# Mutating a minibinder against an acidic leucine-rich nuclear phosphoprotein

A loop phenylalanine stands out at this site, an aromatic ring on a surface crowded with aspartate and glutamate. It belongs to the target, a member of the acidic leucine-rich nuclear phosphoprotein 32 family from Bilateria.

Target sequence: MDMKKRIGLELRNRSPAEVAELVVDNSRSVDGEVEGLTDEFSELEFLSMINVGLSSLVKMPSLPKLCRLELSDNNLSGSLETLSEKCPNLTYLNLSGNKIRELSNVEALQSLKGLQSLDLFNCEITSLEDYRDSVFELLPQVTYLDGFDQEDNEAPDSEAGDDGAC

Starting binder, 76 residues: NPADAADEALLAFLTPLVQMLDKEWYFLRYNPGVPGAAPRRPIARERIRAARRVYHLVRKRLQERKKERKKEKKNQ

In silico complex, binder last:
Amino acid sequence: MDMKKRIGLELRNRSPAEVAELVVDNSRSVDGEVEGLTDEFSELEFLSMINVGLSSLVKMPSLPKLCRLELSDNNLSGSLETLSEKCPNLTYLNLSGNKIRELSNVEALQSLKGLQSLDLFNCEITSLEDYRDSVFELLPQVTYLDGFDQEDNEAPDSEAGDDGAC
Amino acid sequence: NPADAADEALLAFLTPLVQMLDKEWYFLRYNPGVPGAAPRRPIARERIRAARRVYHLVRKRLQERKKERKKEKKNQ
Repeated sequence: MDMKKRIGLELRNRSPAEVAELVVDNSRSVDGEVEGLTDEFSELEFLSMINVGLSSLVKMPSLPKLCRLELSDNNLSGSLETLSEKCPNLTYLNLSGNKIRELSNVEALQSLKGLQSLDLFNCEITSLEDYRDSVFELLPQVTYLDGFDQEDNEAPDSEAGDDGAC
Repeated sequence: NPADAADEALLAFLTPLVQMLDKEWYFLRYNPGVPGAAPRRPIARERIRAARRVYHLVRKRLQERKKERKKEKKNQ
């Protein structure tokens, strides 16, 4: 199902401004861009777009209350600066299974000062020598990388995704 | 180094296993009976976390061994 159509169905006769959580996993972006989201989603706190074929975040609207974003299993490698500009209050970002290859690809996340949890599992960057230490040095605001802190303690379920509160 | 190769092969095996468990989990979330209320299966989430723990431990072991070998070379 087309992503724009799927978003319309998930609204279920609510206005965009009434929606705090939106899940459109397994829908399809036509040209690899975010479609069907507008600035009208002013109360959105949780967004999941897993496996929708995204290759760019350039068309992401301003989502000032968005704190948890799941983007697993897409084709993202760049345009992460869009998140710093449009989703400045992110605390949890899941990029697992994307095309993130090197530290420069995540450098833009430095501006997300509230970012506590980052997931890059199954991205090429995880093959980098000293990967974990390098990411924690680059992004000192991040407590949990791939579900574990720098002392190798597992994140609690409340930080691991779907149970997390804004 | 043969221990490194074994751990690298194990990580390469574990990656698609974790991915398969993740896909099972979010497919269940894809078909909600009620808007915005797709139930998550506790067993599937527990399996994902368990597989992630094994991956993390194997990766940690591999990286520690590589760092120790690098330190020994520098001291020679």

All structures and outcomes here are computed, with each mutation's effect inferred from a predicted complex and nothing measured.

In the starting model, binder helix 1 lays Y26, R29 and Y30 against the target's N-terminal portion. Helix 2 presents arginines and lysines to the target's acidic loops and tail. Binder V18, R52 and Y55 gather around the phenylalanine, target F121. Each round mutates the parent sequence, meaning the best design so far, and is compared with it.

## Round 1: W25Y

When W25Y is introduced into the parent sequence, predicted binding is essentially unchanged. The helix 1 tryptophan only grazes target D162, and the smaller tyrosine finds no lasting partner, so little seems to be at stake in this pose. Binder R45 gains a salt bridge to target D157 without changing the outcome. The parent sequence stays.

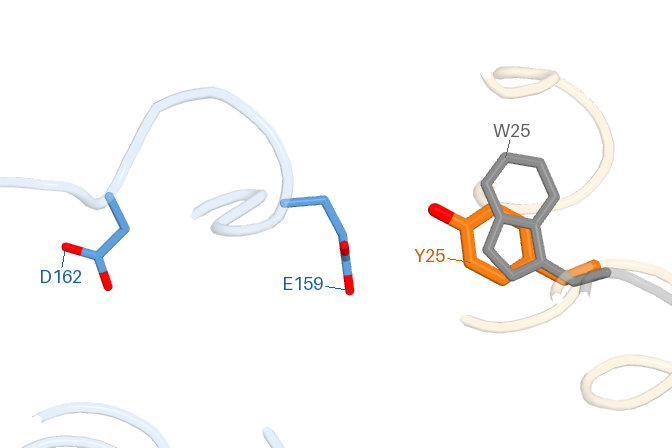
W25Y near target E159 and D162, with the old side chain in gray, the new one in orange and target residues in blue. Dashes in these pictures mark polar contacts in a single prediction; only those that persist from model to model count as bonds in the text.

## Round 2: R49M

Introduced into this binder, R49M is a neutral change for predicted binding. On helix 2, R49 forms salt bridges with target E154 and D157 and hydrogen-bonds to the backbone of A155. Uncharged methionine keeps only packing against E154. The pose shifts, and helix 1 trades its contacts with target D25 and N26 for others with F46, N94 and G161, which may offset the loss. The mutation is not kept.

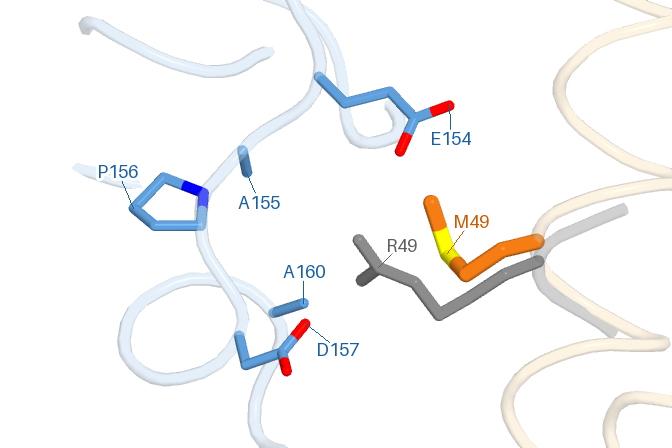
R49M beside target E154, A155, P156 and D157.

## Round 3: R29D

The calculations indicate that R29D is neutral toward complex formation. R29, on helix 1, pairs with target D25 and E70 and hydrogen-bonds to S48, whereas aspartate merely brushes target V23. Reversing a charge beside acidic residues would normally be costly, and the contacts do not explain why it is tolerated. The parent sequence keeps R29.

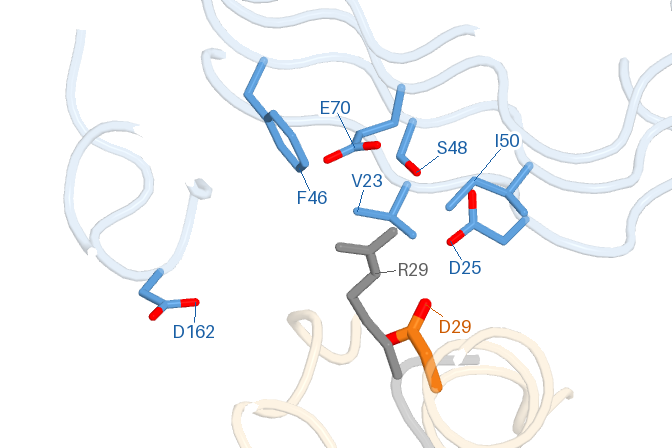
R29D among target V23, D25, S48 and E70.

## Round 4: Q63R

The binder bearing Q63R is predicted to engage the target about as tightly as the parent sequence does. The helix 2 glutamine has no stable contact. Arginine reaches target D152 for a salt bridge but also approaches the positive charge of target R132. Meanwhile, binder K60 loses its own bridge to D152 and R49 stops packing against target E154. The new charge appears to replace an interaction more than add one, and it is dropped.

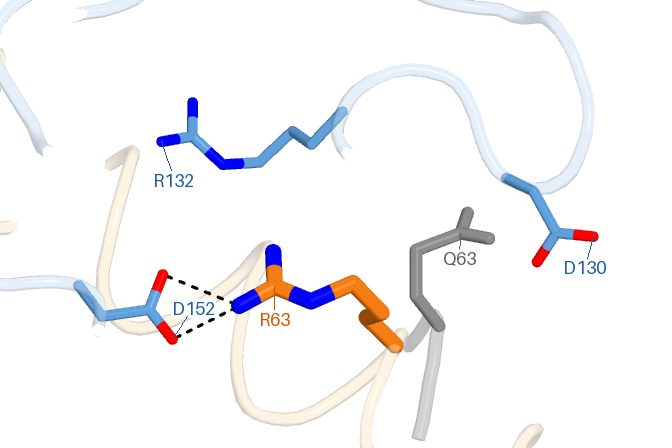
Q63R near target D130, R132 and D152.

## Round 5: Y26V

For Y26V, the computed binding verdict is favorable. The helix 1 tyrosine lies across target N26, I50 and N51 and hydrogen-bonds to D73. Valine retains just the packing against I50, a natural partner for a small hydrophobic side chain.

The pose shifts: binder T15 now packs against target F121, and binder K23 pairs with D73. Binder R29 leaves target D25 and S48 for the backbone of G161, while binder F27 loses target N26. Removing the bulky ring may let the helix settle more comfortably. Y26V enters the parent sequence.

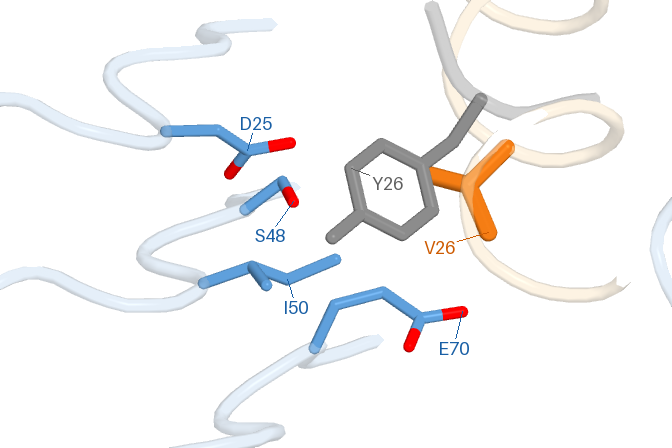
Y26V near target D25, S48, I50 and E70, with the old binder laid onto the new pose.

## Round 6: R53A

In a word, the prediction for R53A is worse. R53, on helix 2, lies against target E154 and forms a salt bridge with it. Alanine is uncharged and so short that it only skims target F148. Neighboring binder R49 also loses its hydrogen bond to the target A155 backbone. A long, positive side chain here probably helps hold this stretch of the tail, and R53 stays.

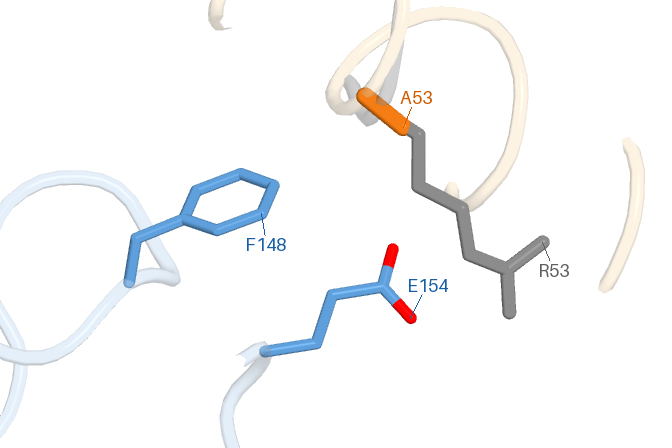
R53A facing target F148 and E154.

## Round 7: R29A

When R29A is introduced into the parent sequence, predicted binding is greatly weakened. In the current pose, R29 packs against target G161 and hydrogen-bonds to its backbone, while alanine makes only glancing contact with target N26. The binder shifts, breaking the contacts of its T15, K23 and Y30 with target F121, D73 and F46, respectively.

Since R29D is tolerated in the starting design, the value of R29 seems to depend on context, and here it may steady the placement of helix 1. The parent sequence is unchanged.

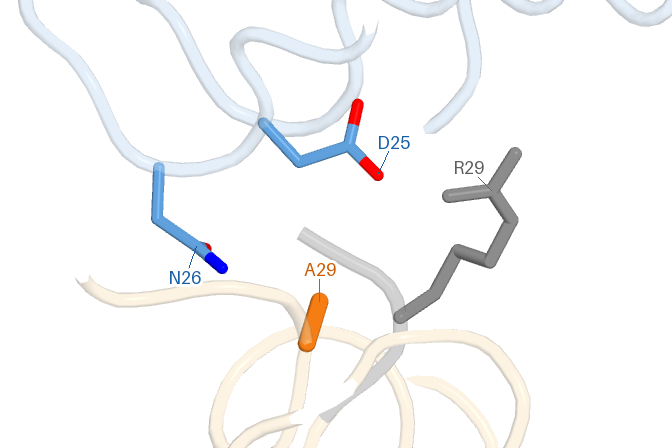
R29A near target D25 and N26, with the old binder laid onto the new pose.

## Round 8: W25Y and R45Y

Introduced together, W25Y and R45Y are a setback for predicted binding. W25 now packs against target D162, a contact Y25 does not maintain. On helix 2, R45 forms salt bridges with target D157 and D162, whereas Y45 only rests against A160 and D162. Binder R41 picks up a bridge to D162, but R29 stops packing against target G161.

Losing a positive charge beside the acidic tail is a plausible cause, though neither mutation is tested alone in this parent sequence. Both are discarded.

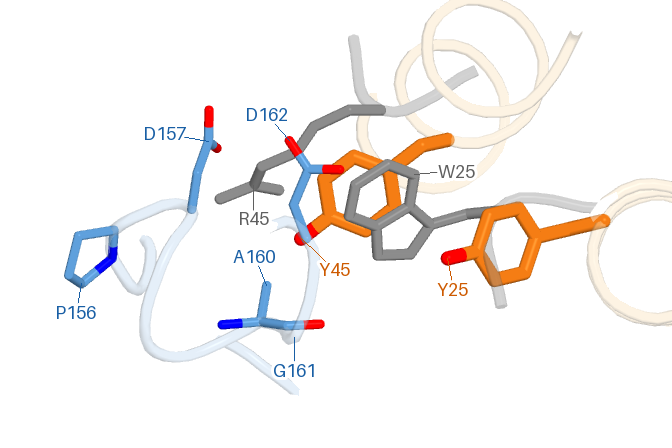
W25Y and R45Y beside target D157, A160, G161 and D162.

## Round 9: W25Y and P42A

The calculations indicate that W25Y with P42A favors complex formation. Where W25 packs against target D162, Y25 packs against E159 and hydrogen-bonds to it, a pairing that suits a tyrosine hydroxyl. Position 42, on helix 2, has no persistent target contact as either proline or alanine.

The pose shifts again. Binder R29 leaves the target G161 backbone and recovers its bridges to D25 and E70, and binder R45 hydrogen-bonds to target S158. Binder T15 and K23 let go of target F121 and D73. Replacing proline could make the helix more regular, but the credit cannot be divided, since W25Y is neutral alone only in the starting design and P42A is never isolated. Both are carried forward.

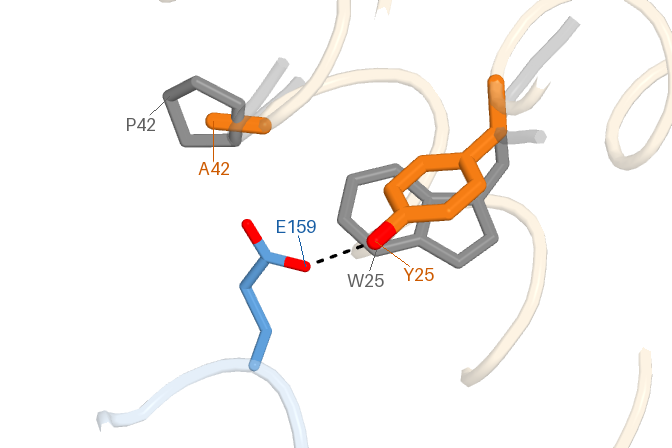
W25Y and P42A with target E159, the old binder laid onto the new pose.

## Round 10: R29L

The binder bearing R29L is predicted to engage the target less tightly than the parent sequence does. Leucine can replace neither the salt bridges to target D25 and E70 nor the hydrogen bond to S48, and it settles on no other partner. In this parent sequence, hydrophobic bulk appears to be a poor substitute for those polar interactions. R29 is retained.

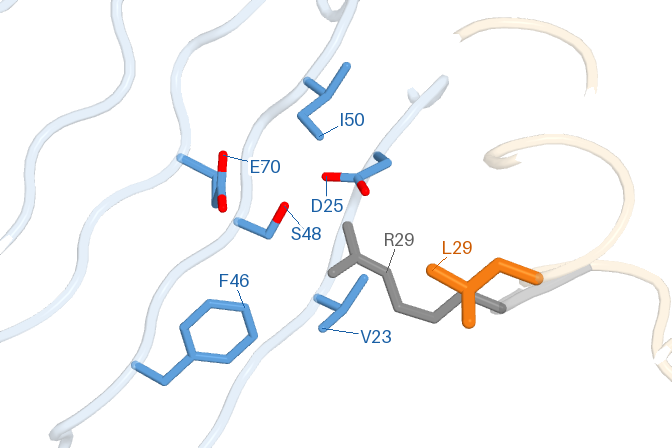
R29L among target D25, F46, S48 and E70.

## Round 11: T15I

For T15I, the computed binding verdict is neutral. Threonine and isoleucine are both beta-branched, and either packs against target N122 from helix 1. The extra hydrophobicity finds no new partner, while binder R59 loses its packing against target Y131. The parent sequence keeps T15.

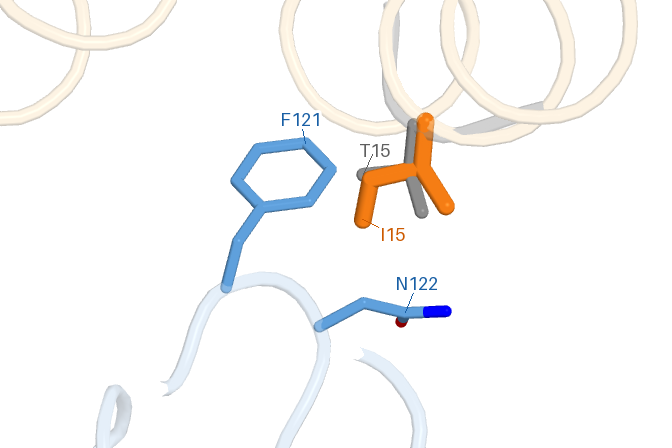
T15I next to target F121 and N122.

## Round 12: Y30N

Summed up in a word, Y30N is predicted to be better. The helix 1 tyrosine simply packs against target R6. Asparagine hydrogen-bonds to R6 and to both the side chain and backbone of target D25, against which it also packs. An amide can donate and accept hydrogen bonds, which likely suits a spot where positive and negative groups meet. Although binder R59 loses contact with target Y131, Y30N joins the parent sequence.

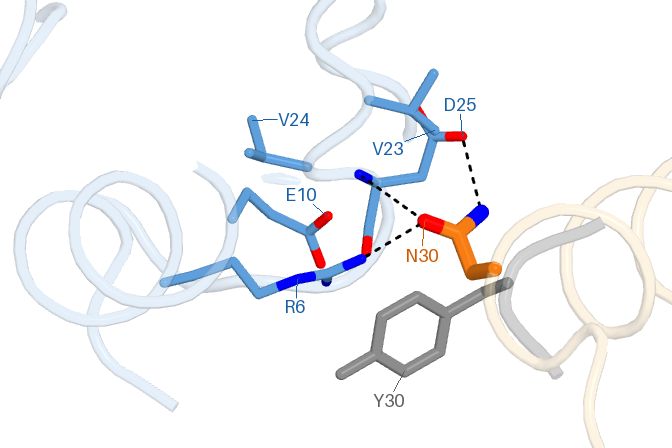
Y30N beside target R6, V24 and D25.

## Round 13: R29K

When R29K is introduced into the parent sequence, predicted binding is essentially unchanged. Arginine now bridges to target D25, E70 and E159 and hydrogen-bonds to S48. Lysine holds on to D25 and S48, gives up the glutamates, and lays its aliphatic chain against target V23 and F46. That packing may make up for the lost bridges. With no gain, R29 stays.

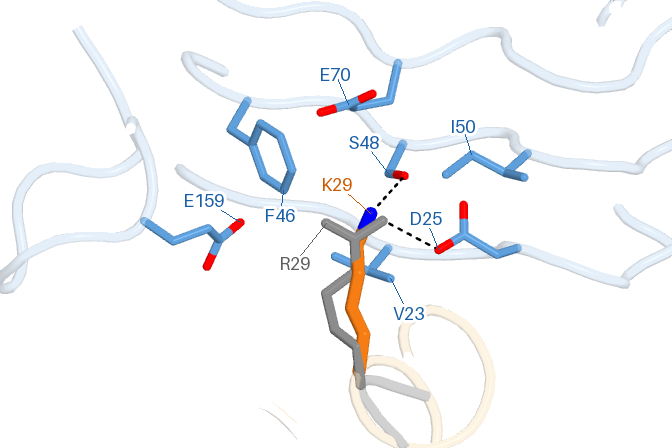
R29K among target V23, D25, F46, S48, E70 and E159.

## Round 14: Q19L and K67W

Introduced into this binder, Q19L and K67W together are a neutral change for predicted binding. On helix 1, glutamine only brushes target N122, and leucine only brushes F121 and N122. On helix 2, K67 is by now in faint contact with target D130 and D133, and tryptophan has no steady partner. Both positions appear peripheral, and neither mutation is kept.

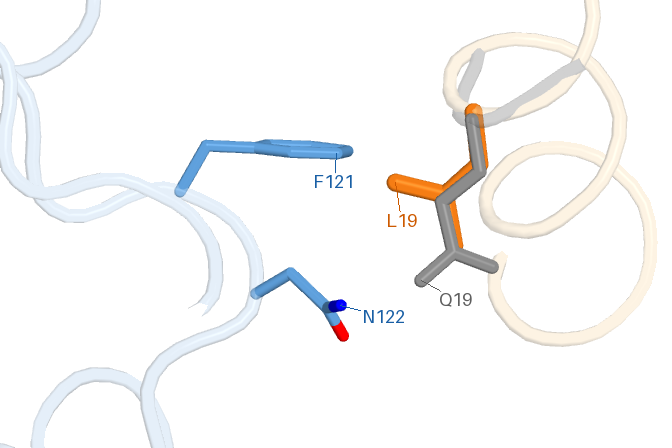
Q19L near target F121 and N122.

## Round 15: Q19L

The calculations indicate that Q19L alone is neutral toward complex formation. Leucine again skims target F121 and N122, where glutamine skims only N122, and it seems too distant to pack properly against the ring. This also suggests that K67W contributes little in the previous round. The parent sequence stands.

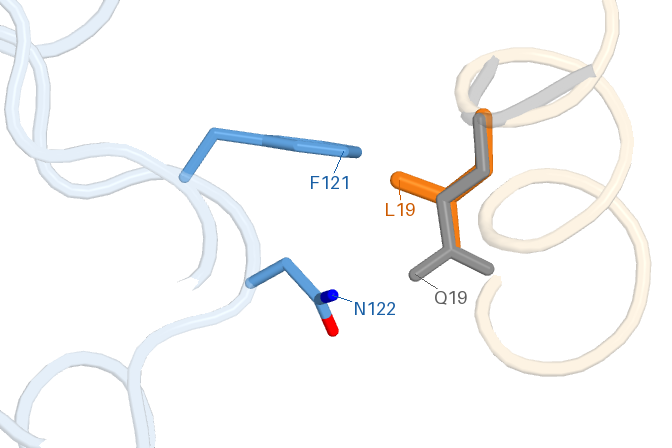
The single mutation Q19L beside target F121 and N122.

## Round 16: R52E and R53V

The binder bearing R52E and R53V is predicted to engage the target far less tightly than the parent sequence does. On helix 2, R52 pairs with target D119 and packs against F121, whereas glutamate places a negative charge beside D119. R53 packs against target F148 and bridges to E154, both of which valine hardly reaches. The damage extends to helix 1, where Y25 loses target E159 and N30 loses its hydrogen bond to the target D25 backbone.

Charge repulsion probably compounds the kind of loss seen with R53A, but the share due to each mutation is unresolved. Neither is kept.

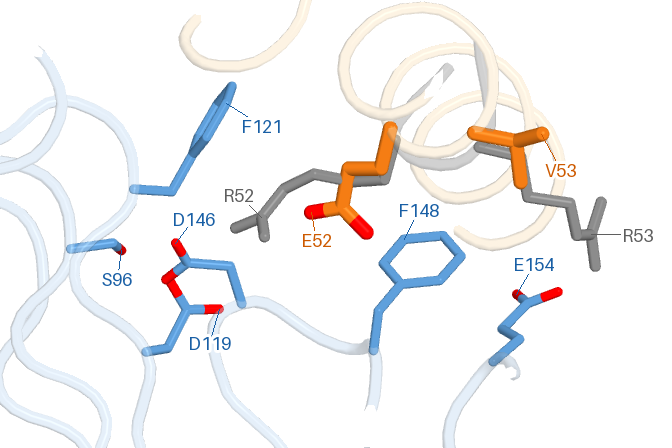
R52E and R53V facing target D119, F121, F148 and E154.

## The resulting design

The best design overall comes from round 12 and carries W25Y, Y26V, Y30N and P42A. It is predicted to bind far better than the starting design, with a confidently modelled interface.

Final sequence: NPADAADEALLAFLTPLVQMLDKEYVFLRNNPGVPGAAPRRAIARERIRAARRVYHLVRKRLQERKKERKKEKKNQ

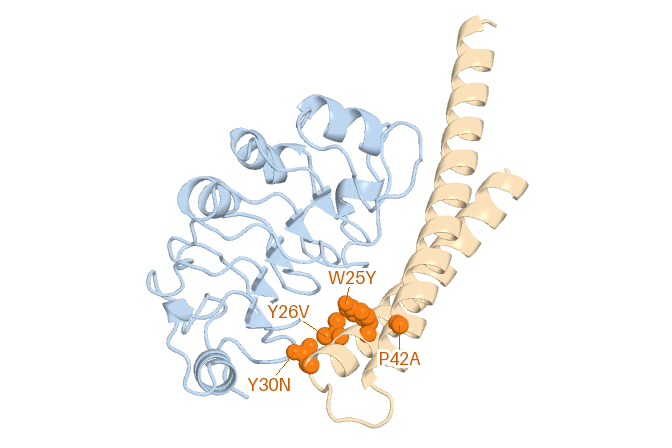
The whole final complex, with the target in pale blue, the binder in pale orange and side chains that differ from the start as orange spheres.

## What this target wants from a binder

The predictions favor long, positive side chains along helix 2, especially the R52 and R53 pair, which combines salt bridges to target D119 and E154 with packing against F121 and F148. Binder V18 and Y55 also cover F121. Binder R41, R45, R49, H56 and K60 line the acidic tail, although R49 is replaceable in the starting design.

On helix 1, the predictions favor a small hydrophobic residue at position 26 against target I50 and an amide at 30 between target R6 and D25. In the later designs, position 29 does best with arginine or lysine facing target D25 and S48. Tyrosine at 25, reaching target E159, is favored in combination with alanine at 42.

The models argue against alanine or leucine at 29, shortening R53, and the combinations that put an acid at 52 or remove the charge at 45. Extra hydrophobicity at 15, 19 or 67 brings no predicted benefit, nor does a positive charge at 63, where it competes for target D152 and crowds target R132.